Shaping a minibinder for a Streptomyces VapC toxin

A protein surface that mixes oily side chains with charged groups and exposed backbone poses a problem of balance. Covering nonpolar atoms releases water favorably, but covering polar atoms costs energy unless they find new partners. Our example is a type II toxin-antitoxin system VapC family toxin from Streptomyces, and our binder has 65 residues in two helices joined by a loop. Every structure and binding outcome here is predicted, and none is measured.

Target sequence: MRVLLDHTCIRALAEGDDFLNGLYVEASYGHAEIVIPALSATVADRDKPGAGADILGRRFTTVADFTHAHALVAGSWRQADWRILHPAAALIVARQTGDDAALLSLDTDLYAGTGVSPLNPMSS

Starting binder: MSKLLKLLKKRLKNYKKMIRLFEEMFDQRAENGPPTPEFIEAYEEYIERAEEAEEAIEELEEEER

Each round mutates the working design, meaning the best binder so far, and is judged against it.

Round 1. At first look, L21E+F39L seems to hurt predicted binding. The mutations put a charge on helix 1 and remove an aromatic ring from helix 2. Neither the start nor the variant can be placed reliably on the target, so contacts offer no explanation, and the start stays.

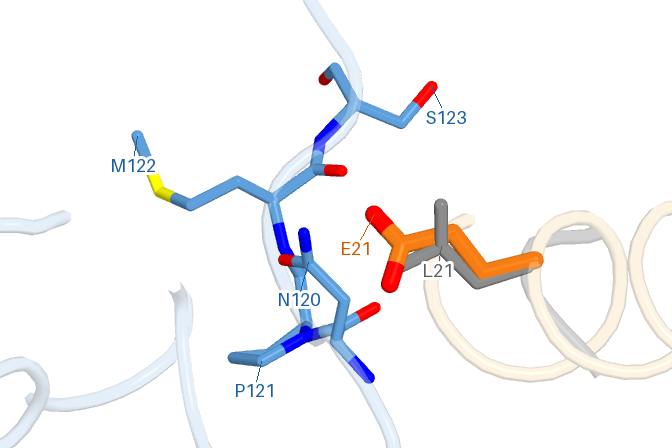
L21E near target Asn120, Pro121 and Ser123, with the old binder laid onto the new pose, the old side chain gray, the new one orange and target residues blue. Only one of the repeated predictions is pictured each time, with dashes for its possible hydrogen bonds; the text goes by what most predictions agree on, which may be fewer bonds.

Round 2. The F39Y+Y46Q+R49K variant shows poorer predicted binding. Along helix 2, it adds a hydroxyl, trades a ring for an amide and exchanges one positive side chain for another. There is still no dependable complex to interpret, and we keep the start.

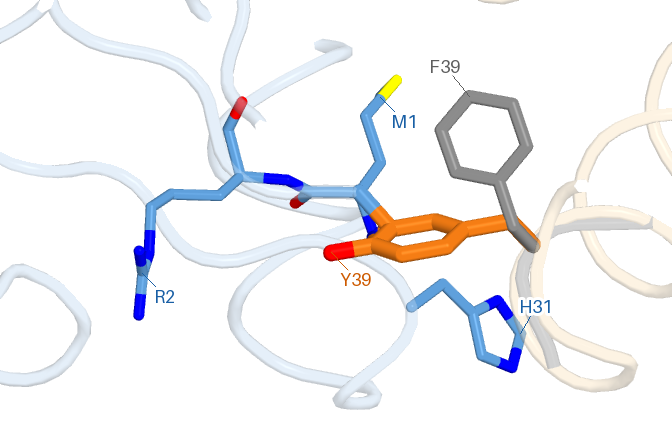
F39Y near target Met1, Arg2 and His31, with the old binder laid onto the new pose.

Round 3. If you make A42S+R49F, predicted binding goes up. A credible interface now appears: on helix 2, binder Ser42 hydrogen-bonds to the backbone of target Met1 and His31, which alanine's methyl group cannot do, and binder Phe49 rests against His31. Either mutation could be responsible, and both enter the working design.

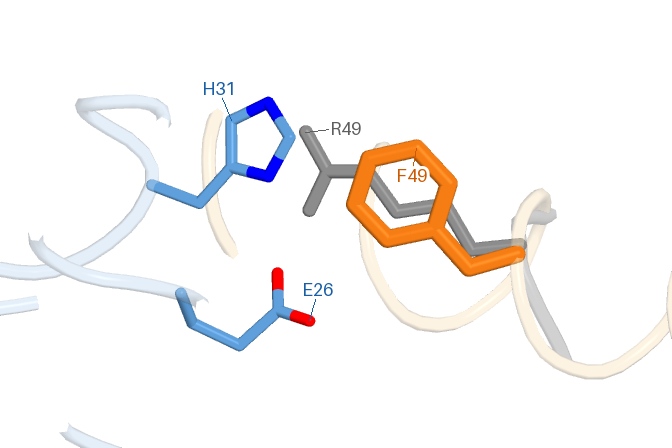
R49F beside target Glu26 and His31.

Round 4. N14V+Y15H+M18W yields a binder predicted to grip less firmly. On the working design's helix 1, Asn14 lies against target Phe19, Met18 against Phe19 and Leu23, and Tyr15 grazes Glu26. The variant has no reliable placement and is dropped. Tryptophan may be too bulky for methionine's space, though its effect is not isolated.

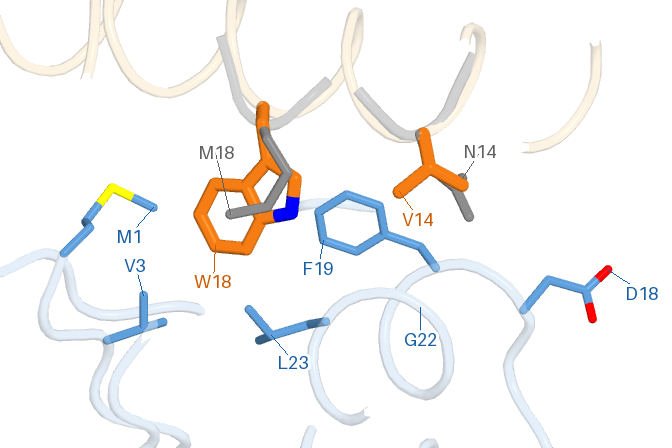
M18W and N14V near target Asp18, Phe19, Gly22 and Leu23.

Round 5. In terms of predicted binding, L21I+E24Q+R29L+F49R makes the binder far superior to the working design. Binder Ile21 keeps leucine's contacts with target Phe19 and Leu104 and reaches Met1 in place of Leu119. Binder Gln24 still meets target Leu119, now without a charge beside that oily side chain. Binder Leu29 gives up arginine's salt bridge to target Asp100 and hydrogen bond to the Gly98 backbone, lying instead against Arg95 and Asp100. The restored Arg49 touches target His31 as phenylalanine did. Better nonpolar matching is a plausible cause, and all four mutations go forward with shared credit.

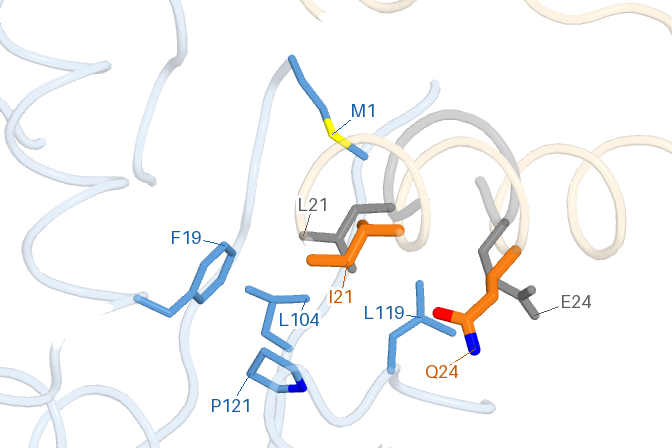
L21I and E24Q among target Met1, Phe19, Leu104 and Leu119.

Round 6. With I21Q+M25W+T36S+Y46Q, the binder is predicted to bind far less tightly. Glutamine brings a polar amide to Ile21's nonpolar site, and tryptophan enlarges binder Met25, which sat against target Ala102 and Leu119. Also altered are the binder's loop residue Thr36, hydrogen-bonded to target Asp100, and Tyr46, bonded to the His31 backbone. Any of these could explain why the complex becomes uncertain, and none is kept.

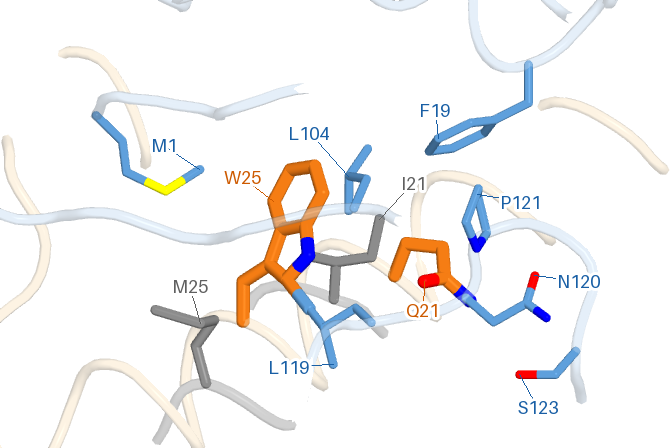
M25W and I21Q near target Met1, Phe19, Leu104 and Leu119.

Round 7. On a quick reading, K10Y+K17L+I21F+Q24M seems to hurt predicted binding badly. Replacing binder Lys10 removes the charge for its salt bridge with target Asp18. The other mutations alter residues that cover target Met1, Phe19, Leu104 and Leu119. The discarded variant has no settled position, which suggests that making helix 1 greasier is not enough.

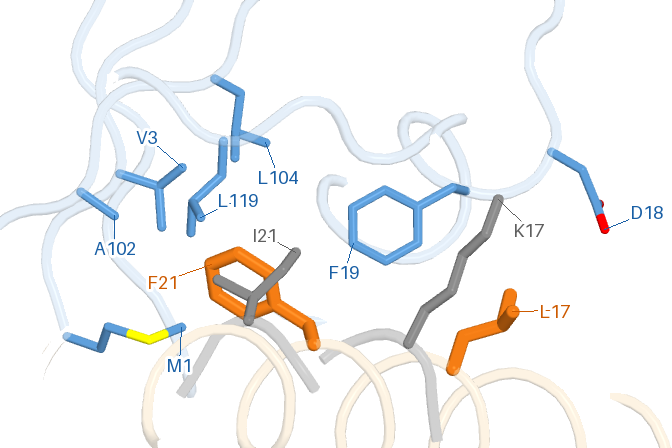
I21F and K17L near target Met1, Asp18, Phe19 and Leu104.

Round 8. The R11Q+K17G+I21F variant shows far poorer predicted binding. Binder Arg11 only brushed target Tyr29, so suspicion falls on the other two mutations. Glycine removes a side chain from target Phe19 and tends to loosen helices, while phenylalanine may crowd the space Ile21 filled. No trustworthy complex emerges, and the working design stands.

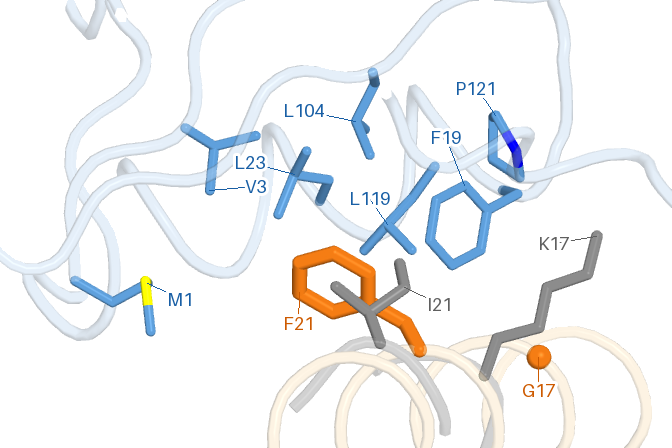
I21F and K17G near target Met1, Phe19, Leu104 and Pro121.

Round 9. If you make Q24R+F39M+S42A, predicted binding goes down sharply. Binder Arg24 adds hydrogen bonds to target Asn120 and Ser123, and Met39 keeps phenylalanine's contacts with Met1 and Asp100. However, binder Ala42 loses serine's bond to the target Met1 backbone, Tyr46 loses its bond to His31, and packing shifts around binder Met25 and Thr36. The losses on helix 2 may outweigh the new bonds, and the set is rejected.

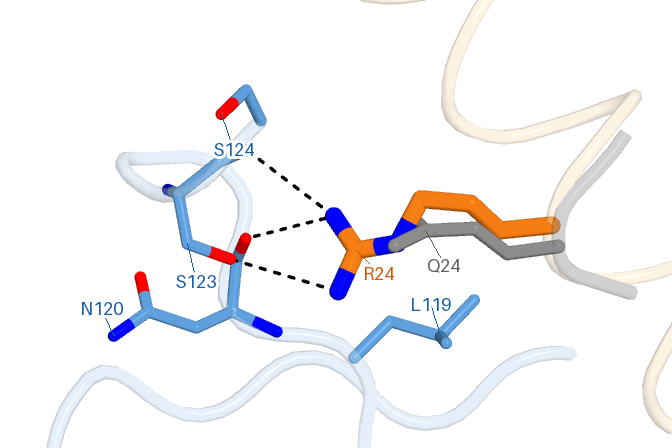
Q24R beside target Leu119, Asn120 and Ser123.

Round 10. K17Y+R49K yields a binder expected to grip far less firmly. Binder Lys17 lay against target Phe19, and Arg49 against His31. A rigid ring may fit poorly where a flexible chain lay, and lysine lacks arginine's flat end group for meeting histidine. With the placement uncertain, neither idea can be checked, and both mutations are dropped.

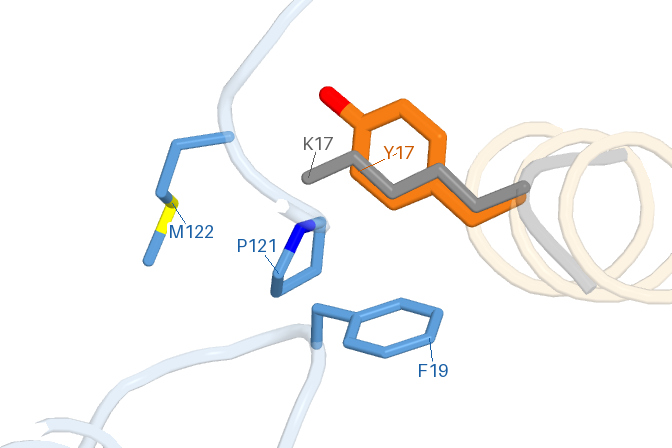
K17Y near target Phe19, Pro121 and Met122.

Round 11. For predicted binding, I21D makes the binder far inferior to the working design. This single mutation isolates the helix 1 position facing target Met1, Phe19 and Leu104. Aspartate is short and charged, and stripping its water in such oily surroundings is presumably costly. The binder no longer docks convincingly, so Ile21 stays.

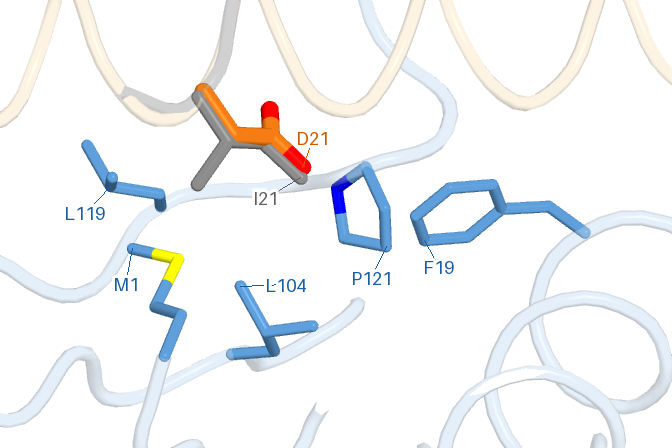
I21D among target Met1, Phe19 and Leu104, with the variant laid onto the earlier design's pose.

Round 12. With L29Q, the binder appears to bind less tightly in the prediction. Binder Gln29 still touches target Arg95 but leaves Asp100, while Ile21 stops packing against target Leu104 and Thr36 against Asp100. Charged residues have carbon stems too, and leucine may cover these better than an amide does. Leu29 remains.

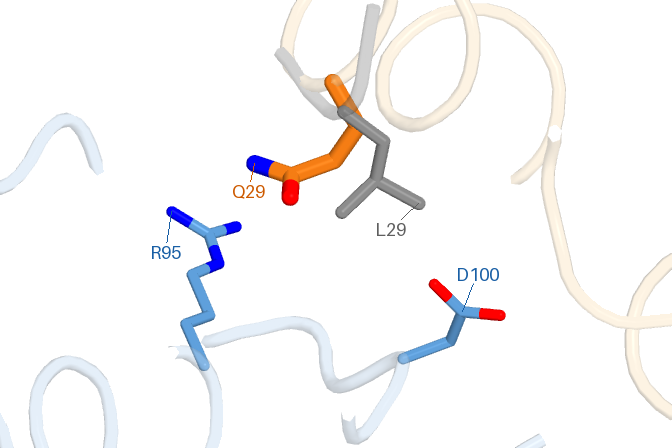
L29Q beside target Arg95 and Asp100.

Round 13. At a glance, K10N+Y15S+I21V seems to hurt predicted binding greatly. Each mutation shortens a helix 1 side chain: Lys10 paired with target Asp18, Tyr15 leaned on Glu26, and Ile21 filled the nonpolar patch. Lost reach could explain why no clear binding position survives, but valine alone cannot be blamed. We keep none of them.

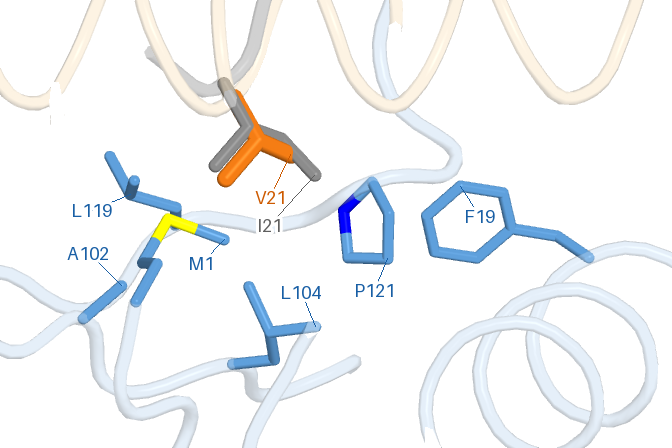
I21V near target Met1, Phe19, Leu104 and Leu119.

Round 14. The K17L variant shows far poorer predicted binding. Leucine looks a natural partner for target Phe19, which binder Lys17 touched, yet this mutation alone leaves the complex ill-defined. The contacts do not explain why. Nonpolar character is evidently no guarantee of fit here, and the mutation is discarded.

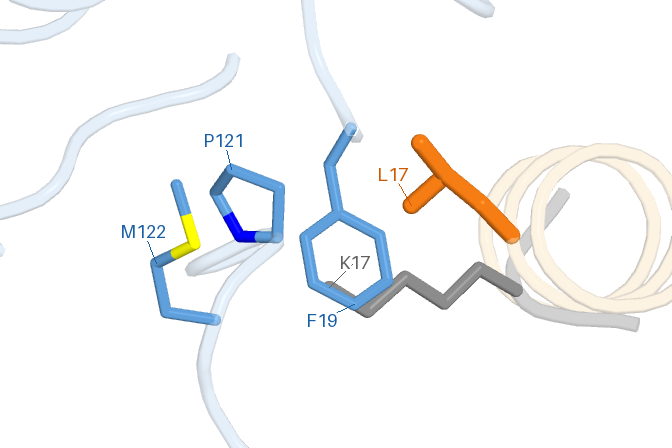
K17L near target Phe19, Pro121 and Met122.

Round 15. If you make F22Y, predicted binding goes down. On helix 1, Tyr22 keeps the ring's contact with target Met1 and adds a hydrogen bond to its backbone, and binder Tyr46 gains one to Glu26. Meanwhile binder Ile21 loses target Leu104, and Leu29 loses Arg95. Accommodating the hydroxyl may shift the helix away from more useful packing, so it is not adopted.

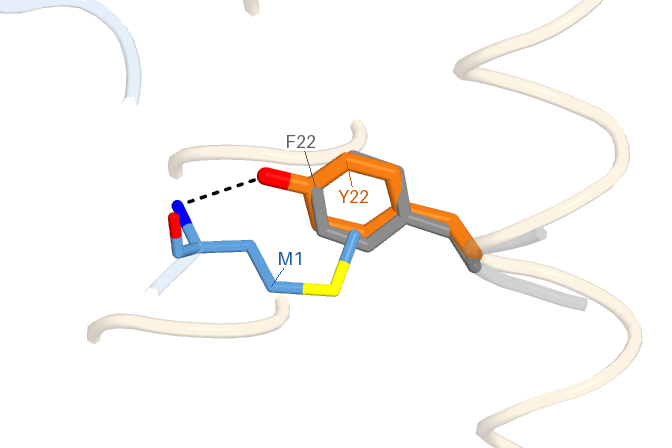
F22Y beside target Met1.

Round 16. Y46F yields a binder predicted to grip more firmly. Removing this hydroxyl from helix 2 sacrifices a hydrogen bond to the target His31 backbone, but the ring now lies against Glu26 and His31. Binder Met18 also reaches target Glu26, Gln28 reaches Arg95, and Met25 trades Leu119 for Ala101. The untethered ring may let the interface settle more closely. Phe46 joins the working design.

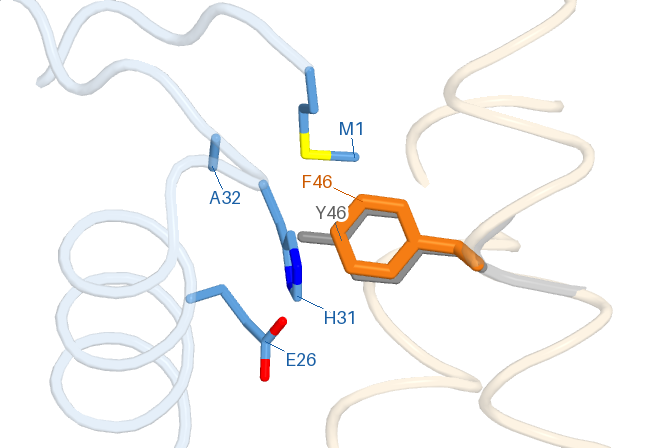
Y46F among target Met1, Glu26, His31 and Ala32.

Round 17. In terms of modelled binding, M18I+F22I+F39S makes the binder superior to the working design. Binder Ile18 retains target Phe19 and Leu23 and exchanges Glu26 for Met1, a better chemical match, while Ile22 maintains contact with Met1. Binder Ser39 hydrogen-bonds to target Asp100, which phenylalanine merely touched. Elsewhere, binder Lys17 bonds to the target Pro121 backbone and Met25 reaches Asp100, although Asn14 loses a bond to Asp18 and Tyr15 leaves Glu26. The mutations go forward together, their separate effects unknown.

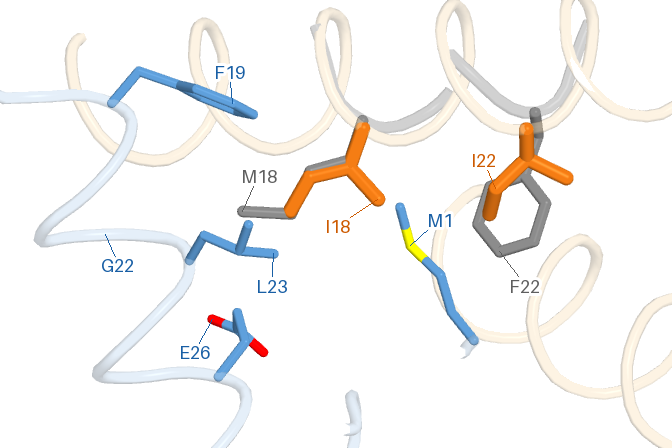
M18I and F22I near target Met1, Phe19, Leu23 and Glu26.

Round 18. With L4E+K17I+I22L+E48A, the binder is predicted to bind more tightly. Binder positions 4 and 48 make no lasting target contact before or after. Binder Ile17 keeps target Phe19 and replaces lysine's hydrogen bond to Pro121 with packing, while Leu22 stays on Met1. Binder Ile21 also gains target Pro121, and Phe46 gains Met1. The contrast with K17L may reflect isoleucine's different branching or the changed residues around it. All four mutations are kept, and none can claim the gain alone.

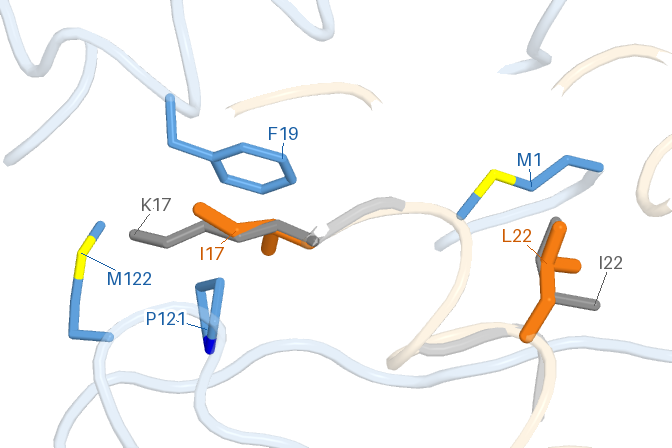
K17I and I22L near target Met1, Phe19 and Pro121.

The design from round 18 is the best overall, with a confidently modelled interface and far better predicted binding than the start.

Final binder: MSKELKLLKKRLKNYKIIIRILEQMFDQLAENGPPTPESIESYEEFIARAEEAEEAIEELEEEER

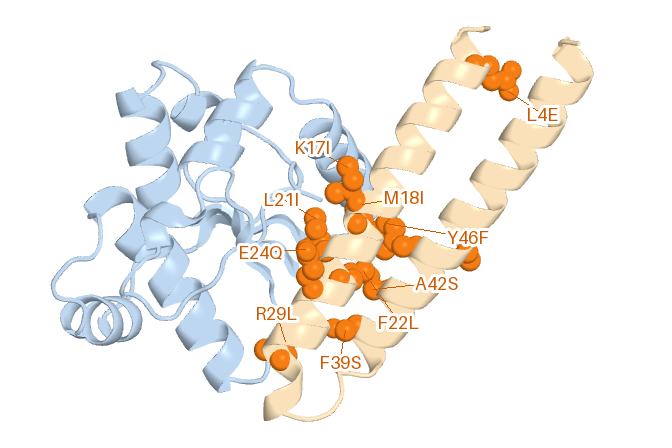
The whole final complex, with the target pale blue, the binder pale orange and side chains that differ from the start as orange spheres.

What does this target want? The predictions favor an aliphatic face on binder helix 1, with Ile17, Ile18, Ile21 and Leu22 covering target Met1, Phe19, Leu23, Leu104 and Pro121. Binder Gln24, Met25 and Leu29 extend that face across target Leu119, Ala102, Asp100 and Arg95. On helix 2, they favor a plain aromatic ring at position 46, against target Met1, Glu26 and His31.

Around this core, the favored design places matched polar groups. Binder Lys10 pairs with target Asp18, and hydrogen bonds run from binder Thr36 and Ser39 to Asp100, Ser42 to the Met1 backbone, Arg20 to the Pro121 and Ser123 backbone, Gln28 to Arg95, and Arg49 to His31. None of these polar residues is tested alone.

Single mutations argue against aspartate at binder position 21, glutamine at 29, tyrosine at 22 or 46, and leucine at 17 in the setting tested. Grouped mutations caution more tentatively against large rings at 17, 18, 21 and 25, and against removing the hydroxyl of Ser42. Overall, the predictions favor a close nonpolar fit, with hydrogen bonds added where they leave that fit intact.